Biochemist: The starting design is a 98-residue minibinder against Enhancer of translation termination 1 (ETT1) from Yarrowia lipolytica.

The target sequence is: MAKRPLGLNKANKSKKKKLDSAEKAEKAVAKEISPENDESAEPAPALTLDADEEDDMGQLESLYKNWTSSERDSPRILHGVVHECDSLLQKAKGEGLPARFHEIYAASLLDLAEFADKKKPVKKKKVKSDDVAPETSDMFVDAALERVETGLEQYPEDAGLLFVKSRALKQDIDEKMSAVSKEERKETAKKMISQLNKILEVFKLAQKHASTVTPAQLDVVEELIELSGALESVVKQSDISETTLVACEKFYNEILASEKDENTVKKAHRGVGTCKMIVADSLLDLLDDDDEDNDDTVELAKKNLKAAIEHFQKSETDEDGEFMVTLAETMIQYGNLFETESDDQKKWYGEAVKRLRQAQRLGVGKYDEMILELEDD

The starting binder is: SKERIRELMKKLLKLLERIEQLAEKIEELAKEGDPETVRELAFKIQELEYRLMLLAFKILRLKRHGSPEEVEELEQEIERLEDEIQKLEEELEQLSKE

Predicted complex (target, then binder):
Amino acid sequence: MAKRPLGLNKANKSKKKKLDSAEKAEKAVAKEISPENDESAEPAPALTLDADEEDDMGQLESLYKNWTSSERDSPRILHGVVHECDSLLQKAKGEGLPARFHEIYAASLLDLAEFADKKKPVKKKKVKSDDVAPETSDMFVDAALERVETGLEQYPEDAGLLFVKSRALKQDIDEKMSAVSKEERKETAKKMISQLNKILEVFKLAQKHASTVTPAQLDVVEELIELSGALESVVKQSDISETTLVACEKFYNEILASEKDENTVKKAHRGVGTCKMIVADSLLDLLDDDDEDNDDTVELAKKNLKAAIEHFQKSETDEDGEFMVTLAETMIQYGNLFETESDDQKKWYGEAVKRLRQAQRLGVGKYDEMILELEDD
Amino acid sequence: SKERIRELMKKLLKLLERIEQLAEKIEELAKEGDPETVRELAFKIQELEYRLMLLAFKILRLKRHGSPEEVEELEQEIERLEDEIQKLEEELEQLSKE
């Protein structure tokens, strides 16, 4: 995924729209699975399913693997997974189902929320429930939270359920923020900020009970960092964001100390680097033009930017041109804090130029004008 | 009071430098030392760095609206952190004699 410079361009990920009615989400999923709604040319895994009682979870795992192994752009696979979950739930009435069942069910509902209609329904009185189901993303998130809590009643320390819970809680904040009026936004944001540490605590608990943490699971931590910045901009209190940033940075360092998977380790290094960059930006935003003692704050920002560069370099690859741009922009920010035309400034501008040129060779961006400015004398 | 806040920031920077030196020594110890001991020390260092960074933001905000009570609280916390760093420095020195 392409990354923009953190201090120059805060990415506004697609925000969820507010909608309602959680029980309608469950019914709409069941109807979309029906044979008459399955006119897409995709072969449904349900066509190959056998009714073997000991293979019920094996069939569910196979259906879910089709989704996770795909490009994740076809909700039809997810509808098949949820249909199988509904079938198993009805057969067992929820009793005797393993933690993994609840995990798959909740995760699939969360993934379906991404495909929910973003436009508000213009009419909602008809019964044409076999057509396009007007399910809303908040309904899918609510259903996922209910499923995860049901699983946690029986398996309170299950890592998979806890990972899904942290993901669902973060997404629930997005849904609540998108649903409120302008007058309510500040108060709602204050309430949501108080829940950010709880979400991270749920994630940490999941990690303690997991044998490993995957790069995909770490996405929630990155999303918490972005969410804290968004909520801070609404509330206009920066100390809240720093508490979350420092907690996330600490967590990434715990991952680096305990995890051995190369991709997870690289993602954690990028996470620490990102946190340190944001901290440096926050410190520089606190500079007072009238304050004679800015040098100490700038020095602290320089320490954070230097550390960010070091962590980014540990995660650098020859194939990721978008990350090379991120690293180059961090190096430029660091260079900007040195005296004009100093050896240190020239050094870091030179390192940035190397990455910008390589990113261009990989087809990422056009930086000829910026390179000329960085190489001037 | 602005003078006290400035002294807090200067002391915080010195404590961060001491933490950097501790981290370097822990990396050297990792080549020969007990892995569990090295990991525990690294975790303690990261925890101290975390607390210092939060304190840095609190100090910067006091420049704008600090009360005498808040400044005193931060001075006390810096002294506690210094004591904890000193204990870690002594612990690391003992381990390096092995």

How does it sit?

Structural biologist: All structures and outcomes here come from comparing computed models, not from measurements. The binder's second helix supplies most of the interface. Its Phe57 nestles among the target's Glu242, Val279, Ser282, Leu283 and Leu286, while Tyr50 and Leu54 cover target Val246. Binder Glu47, Glu49 and Arg61 form salt bridges with target Lys250, Lys276 and Glu242, respectively. The first helix runs along target Asp296, Leu300 and Lys303. This design is our first reference, meaning the best so far, on which each round builds.

Biochemist: Is binding lost with L16M and F43L?

Structural biologist: Yes, predicted binding declines slightly, so the reference stays. On the first helix, Met16 rests against target Leu300, which Leu16 only grazes. On the second, Leu43 keeps the phenylalanine's contact with target Glu254. Binder Met53 gains target Val279, but Glu49 loses its salt bridge to target Lys276, which may outweigh the extra packing.

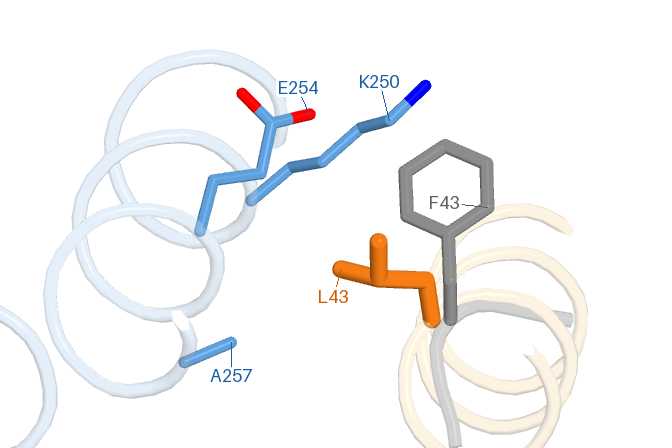
F43L, with the old side chain in gray, the new in orange, and target Lys250, Glu254 and Ala257 in blue. The close-ups each come from a single predicted structure, whose polar contacts are dashed; only those that persist from model to model count as bonds in the text.

Biochemist: Is binding worse or better with F43R?

Structural biologist: Neither; it is predicted to be about the same, and the change is dropped. Arginine could in principle pair with target Glu254, where Phe43 rests, but it finds no stable partner. Binder Leu13 picks up target Glu299. The ring at 43 seems dispensable.

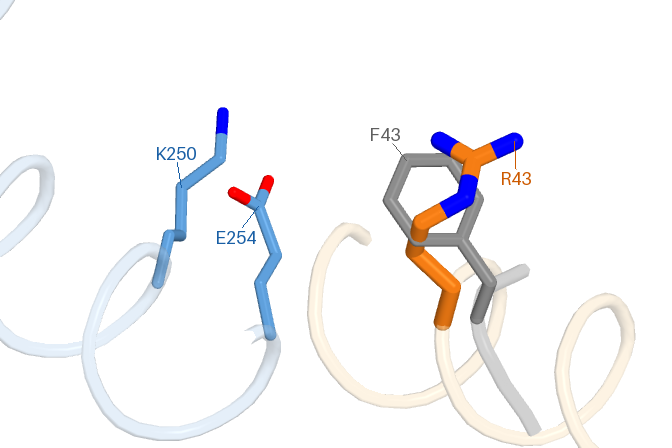
F43R, shown with target Lys250 and Glu254.

Biochemist: Do E20Y and F43L make this a weaker binder?

Structural biologist: No, modelled binding is essentially unchanged, and neither is kept. Tyr20, on the first helix, lies against target Lys303 in place of the glutamate's salt bridge. Binder Glu17 takes over that bridge, perhaps compensating, and Leu16 also meets the lysine. Leu43 touches target Ala257 as well as Glu254.

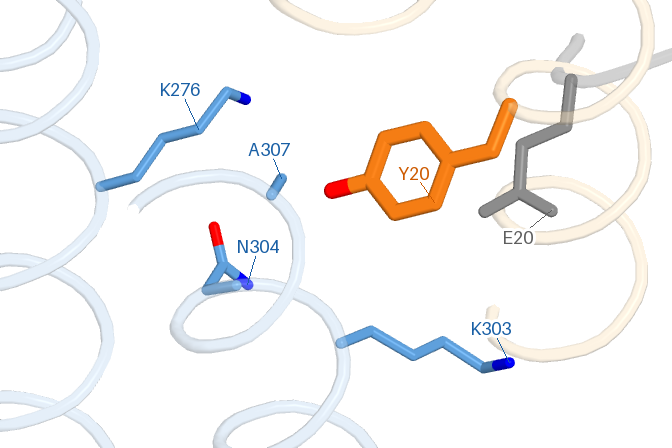
E20Y, shown with target Lys276, Lys303, Asn304 and Ala307.

Biochemist: Does the variant with A42M and F43L enhance binding?

Structural biologist: Yes, it enhances predicted binding and becomes the reference. Neither alanine nor methionine at 42, on the second helix, has a lasting contact with the target. Leu43 still meets target Glu254, and binder Leu13 adds target Glu299, as it also does in rounds without a gain. The contacts don't explain this result.

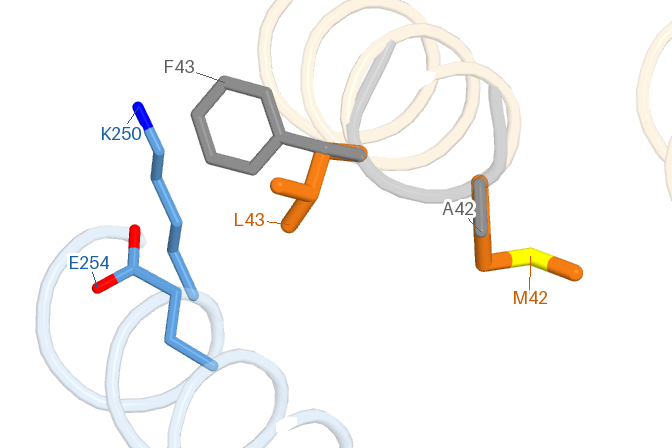
F43L and A42M, shown with target Lys250 and Glu254.

Biochemist: What do M42A and Q46M do to the interaction?

Structural biologist: Nothing notable; the computed interaction holds, and so does the reference. Position 42 stays out of contact, and Met46 leans on target Asn253 as the glutamine does. One helical turn along, binder Tyr50 gains contact with that asparagine and a hydrogen bond to the backbone of target Glu249.

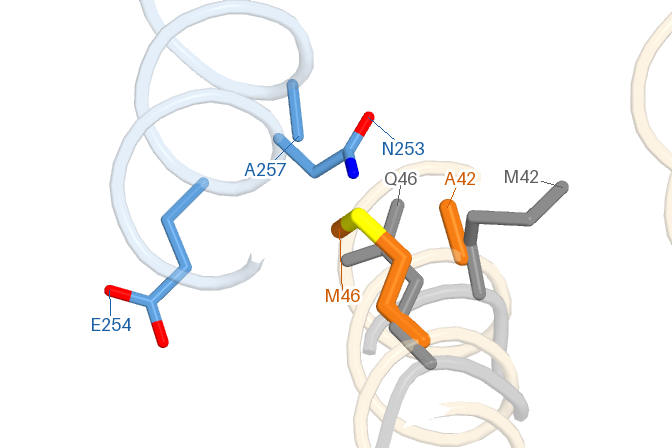
Q46M and M42A, shown with target Asn253, Glu254 and Ala257.

Biochemist: Is binding lost with M42A alone?

Structural biologist: Yes, it declines in the prediction, so Met42 stays. Neither residue engages the target, leaving the cause unclear. Still, this isolates a benefit from Met42, and suggests that Met46 makes up for its removal in the previous round.

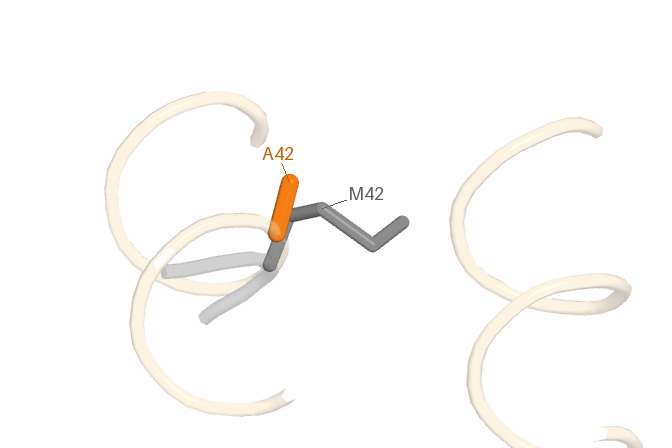
M42A, with no target residue near enough to draw.

Biochemist: Is binding worse or better with M42E?

Structural biologist: Worse, as modelled, and the change is discarded. Glutamate, like methionine, has no steady target partner here. Extra negative charge may be unwelcome near such an acidic target, but no contact demonstrates that, and it wouldn't account for alanine's result.

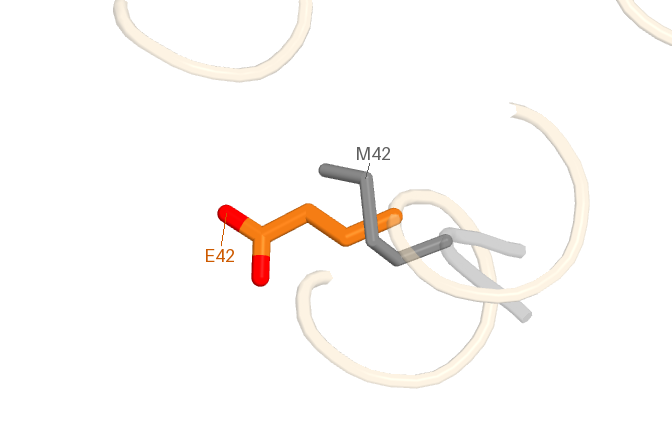
M42E, with no target residue close enough to show.

Biochemist: Do M42A and L54M make it a weaker binder?

Structural biologist: Yes, it is predicted to be weaker, and the reference stands. In the middle of the second helix, Met54 keeps the leucine's contact with target Val246. Target Leu300 trades binder Met53 for Met9, and binder Leu60 loses target Thr297. Since M42A alone also does worse, the decline can't be pinned on Met54.

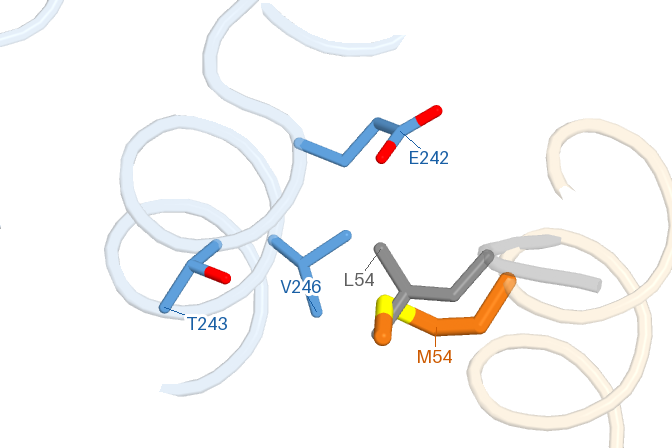
L54M, shown with target Glu242, Thr243 and Val246.

Biochemist: Does combining M42A, Q46H and M53I enhance binding?

Structural biologist: Yes, computed binding improves, and all three join Leu43 in the new reference. Ala42 has no target contact, and His46 retains the glutamine's contact with target Asn253. Where Met53 rests on target Leu300, Ile53 engages target Val279, and binder Leu54 adds target Glu242. A branched, less flexible side chain may fit this hydrophobic patch well, though the effects of His46 and Ile53 aren't separated.

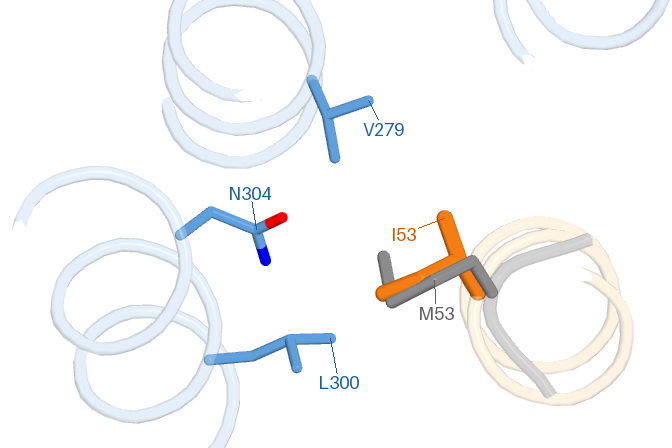
M53I, shown with target Val279, Leu300 and Asn304.

Biochemist: Say what L43S, Y50E and F57S do to the interaction.

Structural biologist: They loosen the predicted interaction greatly, and none is kept. Ser43 gives up the leucine's contacts with target Glu254 and Ala257. Glu50 loses the tyrosine's hydrogen bond to target Asn253 and puts a negative charge beside target Glu249. Ser57 hydrogen-bonds to target Glu242 and Ser282 but abandons Val279, Leu283 and Leu286. The binder also shifts, its first helix losing contacts with target Asp293 and Asp296. Lost hydrophobic burial and charge repulsion are both plausible causes.

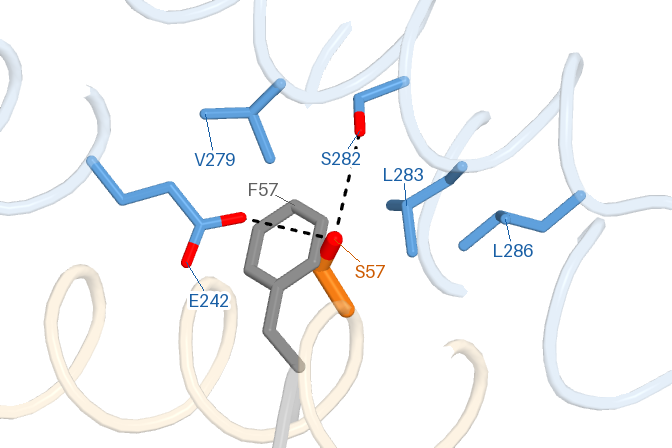
F57S, shown with target Glu242, Val279, Ser282, Leu283 and Leu286.

Biochemist: Is binding lost with A42H?

Structural biologist: No, there is a slight predicted gain, and His42 enters the reference. Like alanine, it makes no persistent target contact, so any effect is presumably indirect. Size alone seems insufficient, given glutamate's result here.

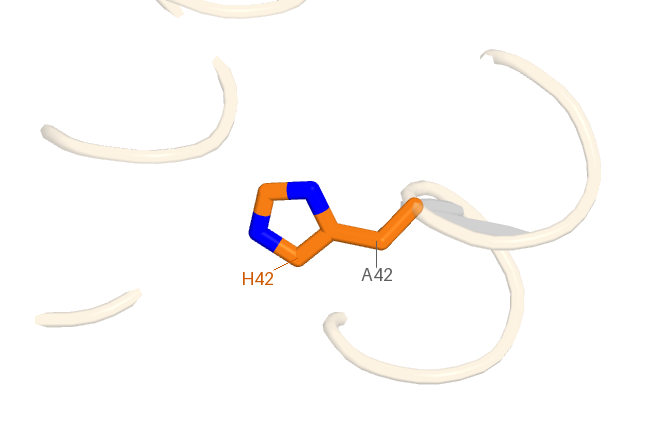
A42H, with no target residue within drawing range.

Biochemist: Is binding worse or better with M9Y and H42A?

Structural biologist: Neither; the prediction is about level, and the reference stays. On the first helix, Met9 touches target Asp296, whereas Tyr9 meets target Asp293 and hydrogen-bonds to Thr297. Binder Arg6 and Lys10 gain salt bridges to target Glu292 and Asp293, but binder Leu12 and Leu13 lose packing against target Leu300, Glu299 and Lys303. These effects may cancel. Position 42 remains off the interface.

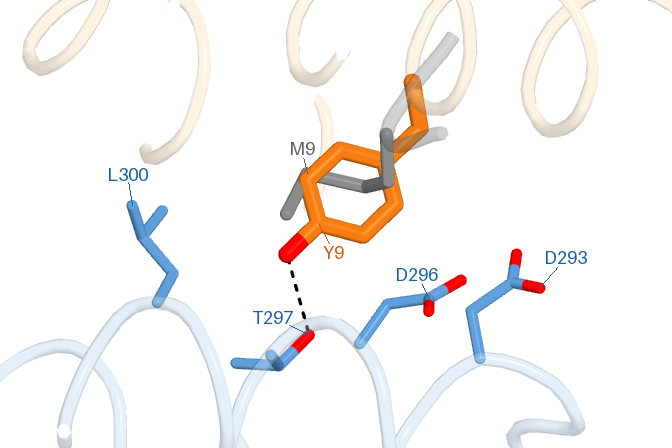
M9Y, shown with target Asp293, Asp296, Thr297 and Leu300.

Biochemist: Do K10H and F57Q make this a weaker binder?

Structural biologist: Yes, far weaker in the model, so both are dropped. His10, on the first helix, only brushes target Asp296, as Lys10 does in the reference. Gln57 leaves the phenylalanine's pocket for target Ile240, and binder Glu47 loses its salt bridge to target Lys250. Binder Arg61 gains hydrogen bonds to target Ser238, apparently to little avail. A polar amide is a poor substitute for a ring among valine and leucines, so F57Q is the likelier cause, though it isn't isolated.

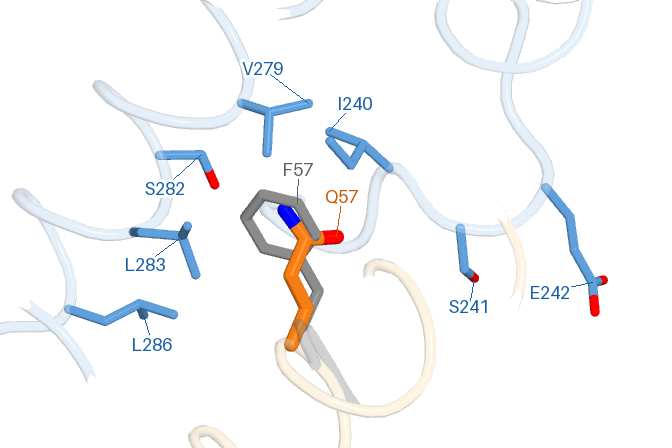
F57Q, shown with target residues including Ile240, Val279, Leu283 and Leu286.

Biochemist: Does the variant with H46Y and K63R enhance binding?

Structural biologist: No, expected binding is about the same, and neither carries forward. Tyr46 sits against target Asn253 like the histidine. Near the end of the second helix, Lys63 only skims target Asp291 and Asn294, while Arg63 forms salt bridges with target Asp288 and Asp291 and hydrogen-bonds to the backbone of Leu286. However, binder Met9, Leu12 and Ile53 lose contact with target Asp296, Leu300 and Val279, respectively, which may offset the new charge pairs.

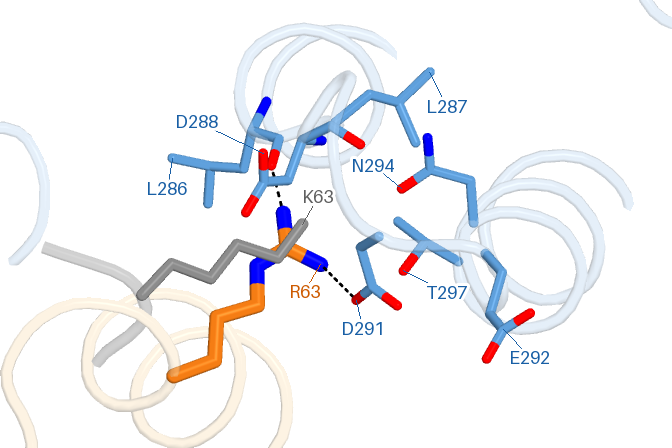
K63R, shown with target residues including Leu286, Asp288, Asp291 and Asn294.

Biochemist: Which design is best overall?

Structural biologist: The one carrying A42H, F43L, Q46H and M53I. It is predicted to bind far better than the start, with a confidently modelled interface.

Its sequence is: SKERIRELMKKLLKLLERIEQLAEKIEELAKEGDPETVRELHLKIHELEYRLILLAFKILRLKRHGSPEEVEELEQEIERLEDEIQKLEEELEQLSKE

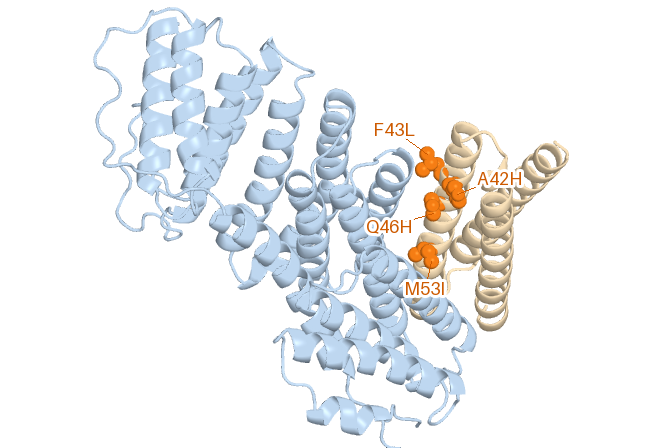
The final complex, with the target in pale blue, the binder in pale orange, and side chains that differ from the start as orange spheres.

Biochemist: So what does this target want from a binder?

Structural biologist: The predictions favor a hydrophobic stripe along the second helix: Phe57 against target Val279, Leu283 and Leu286, Ile53 among target Val246, Val279 and Leu300, and leucines at 54 and 60. Tyr50 combines packing with hydrogen bonds to target Asn253 and the Glu249 backbone. From the first helix, Met9, Leu12 and Leu13 cover the target around Asp296 and Leu300. Binder Glu20, Glu47 and Glu49 pair with target lysines, and Arg61 with target Glu242.

Binder positions 43 and 46 tolerate several side chains, with leucine and histidine in the best design. At 42, methionine or histidine is favored over alanine, and methionine over glutamate, for reasons the contacts don't reveal.

The models argue against polar residues at 57 and an acid at 50, although those appear only alongside other changes. Extra salt bridges at the edge bring no predicted gain when packing is lost elsewhere.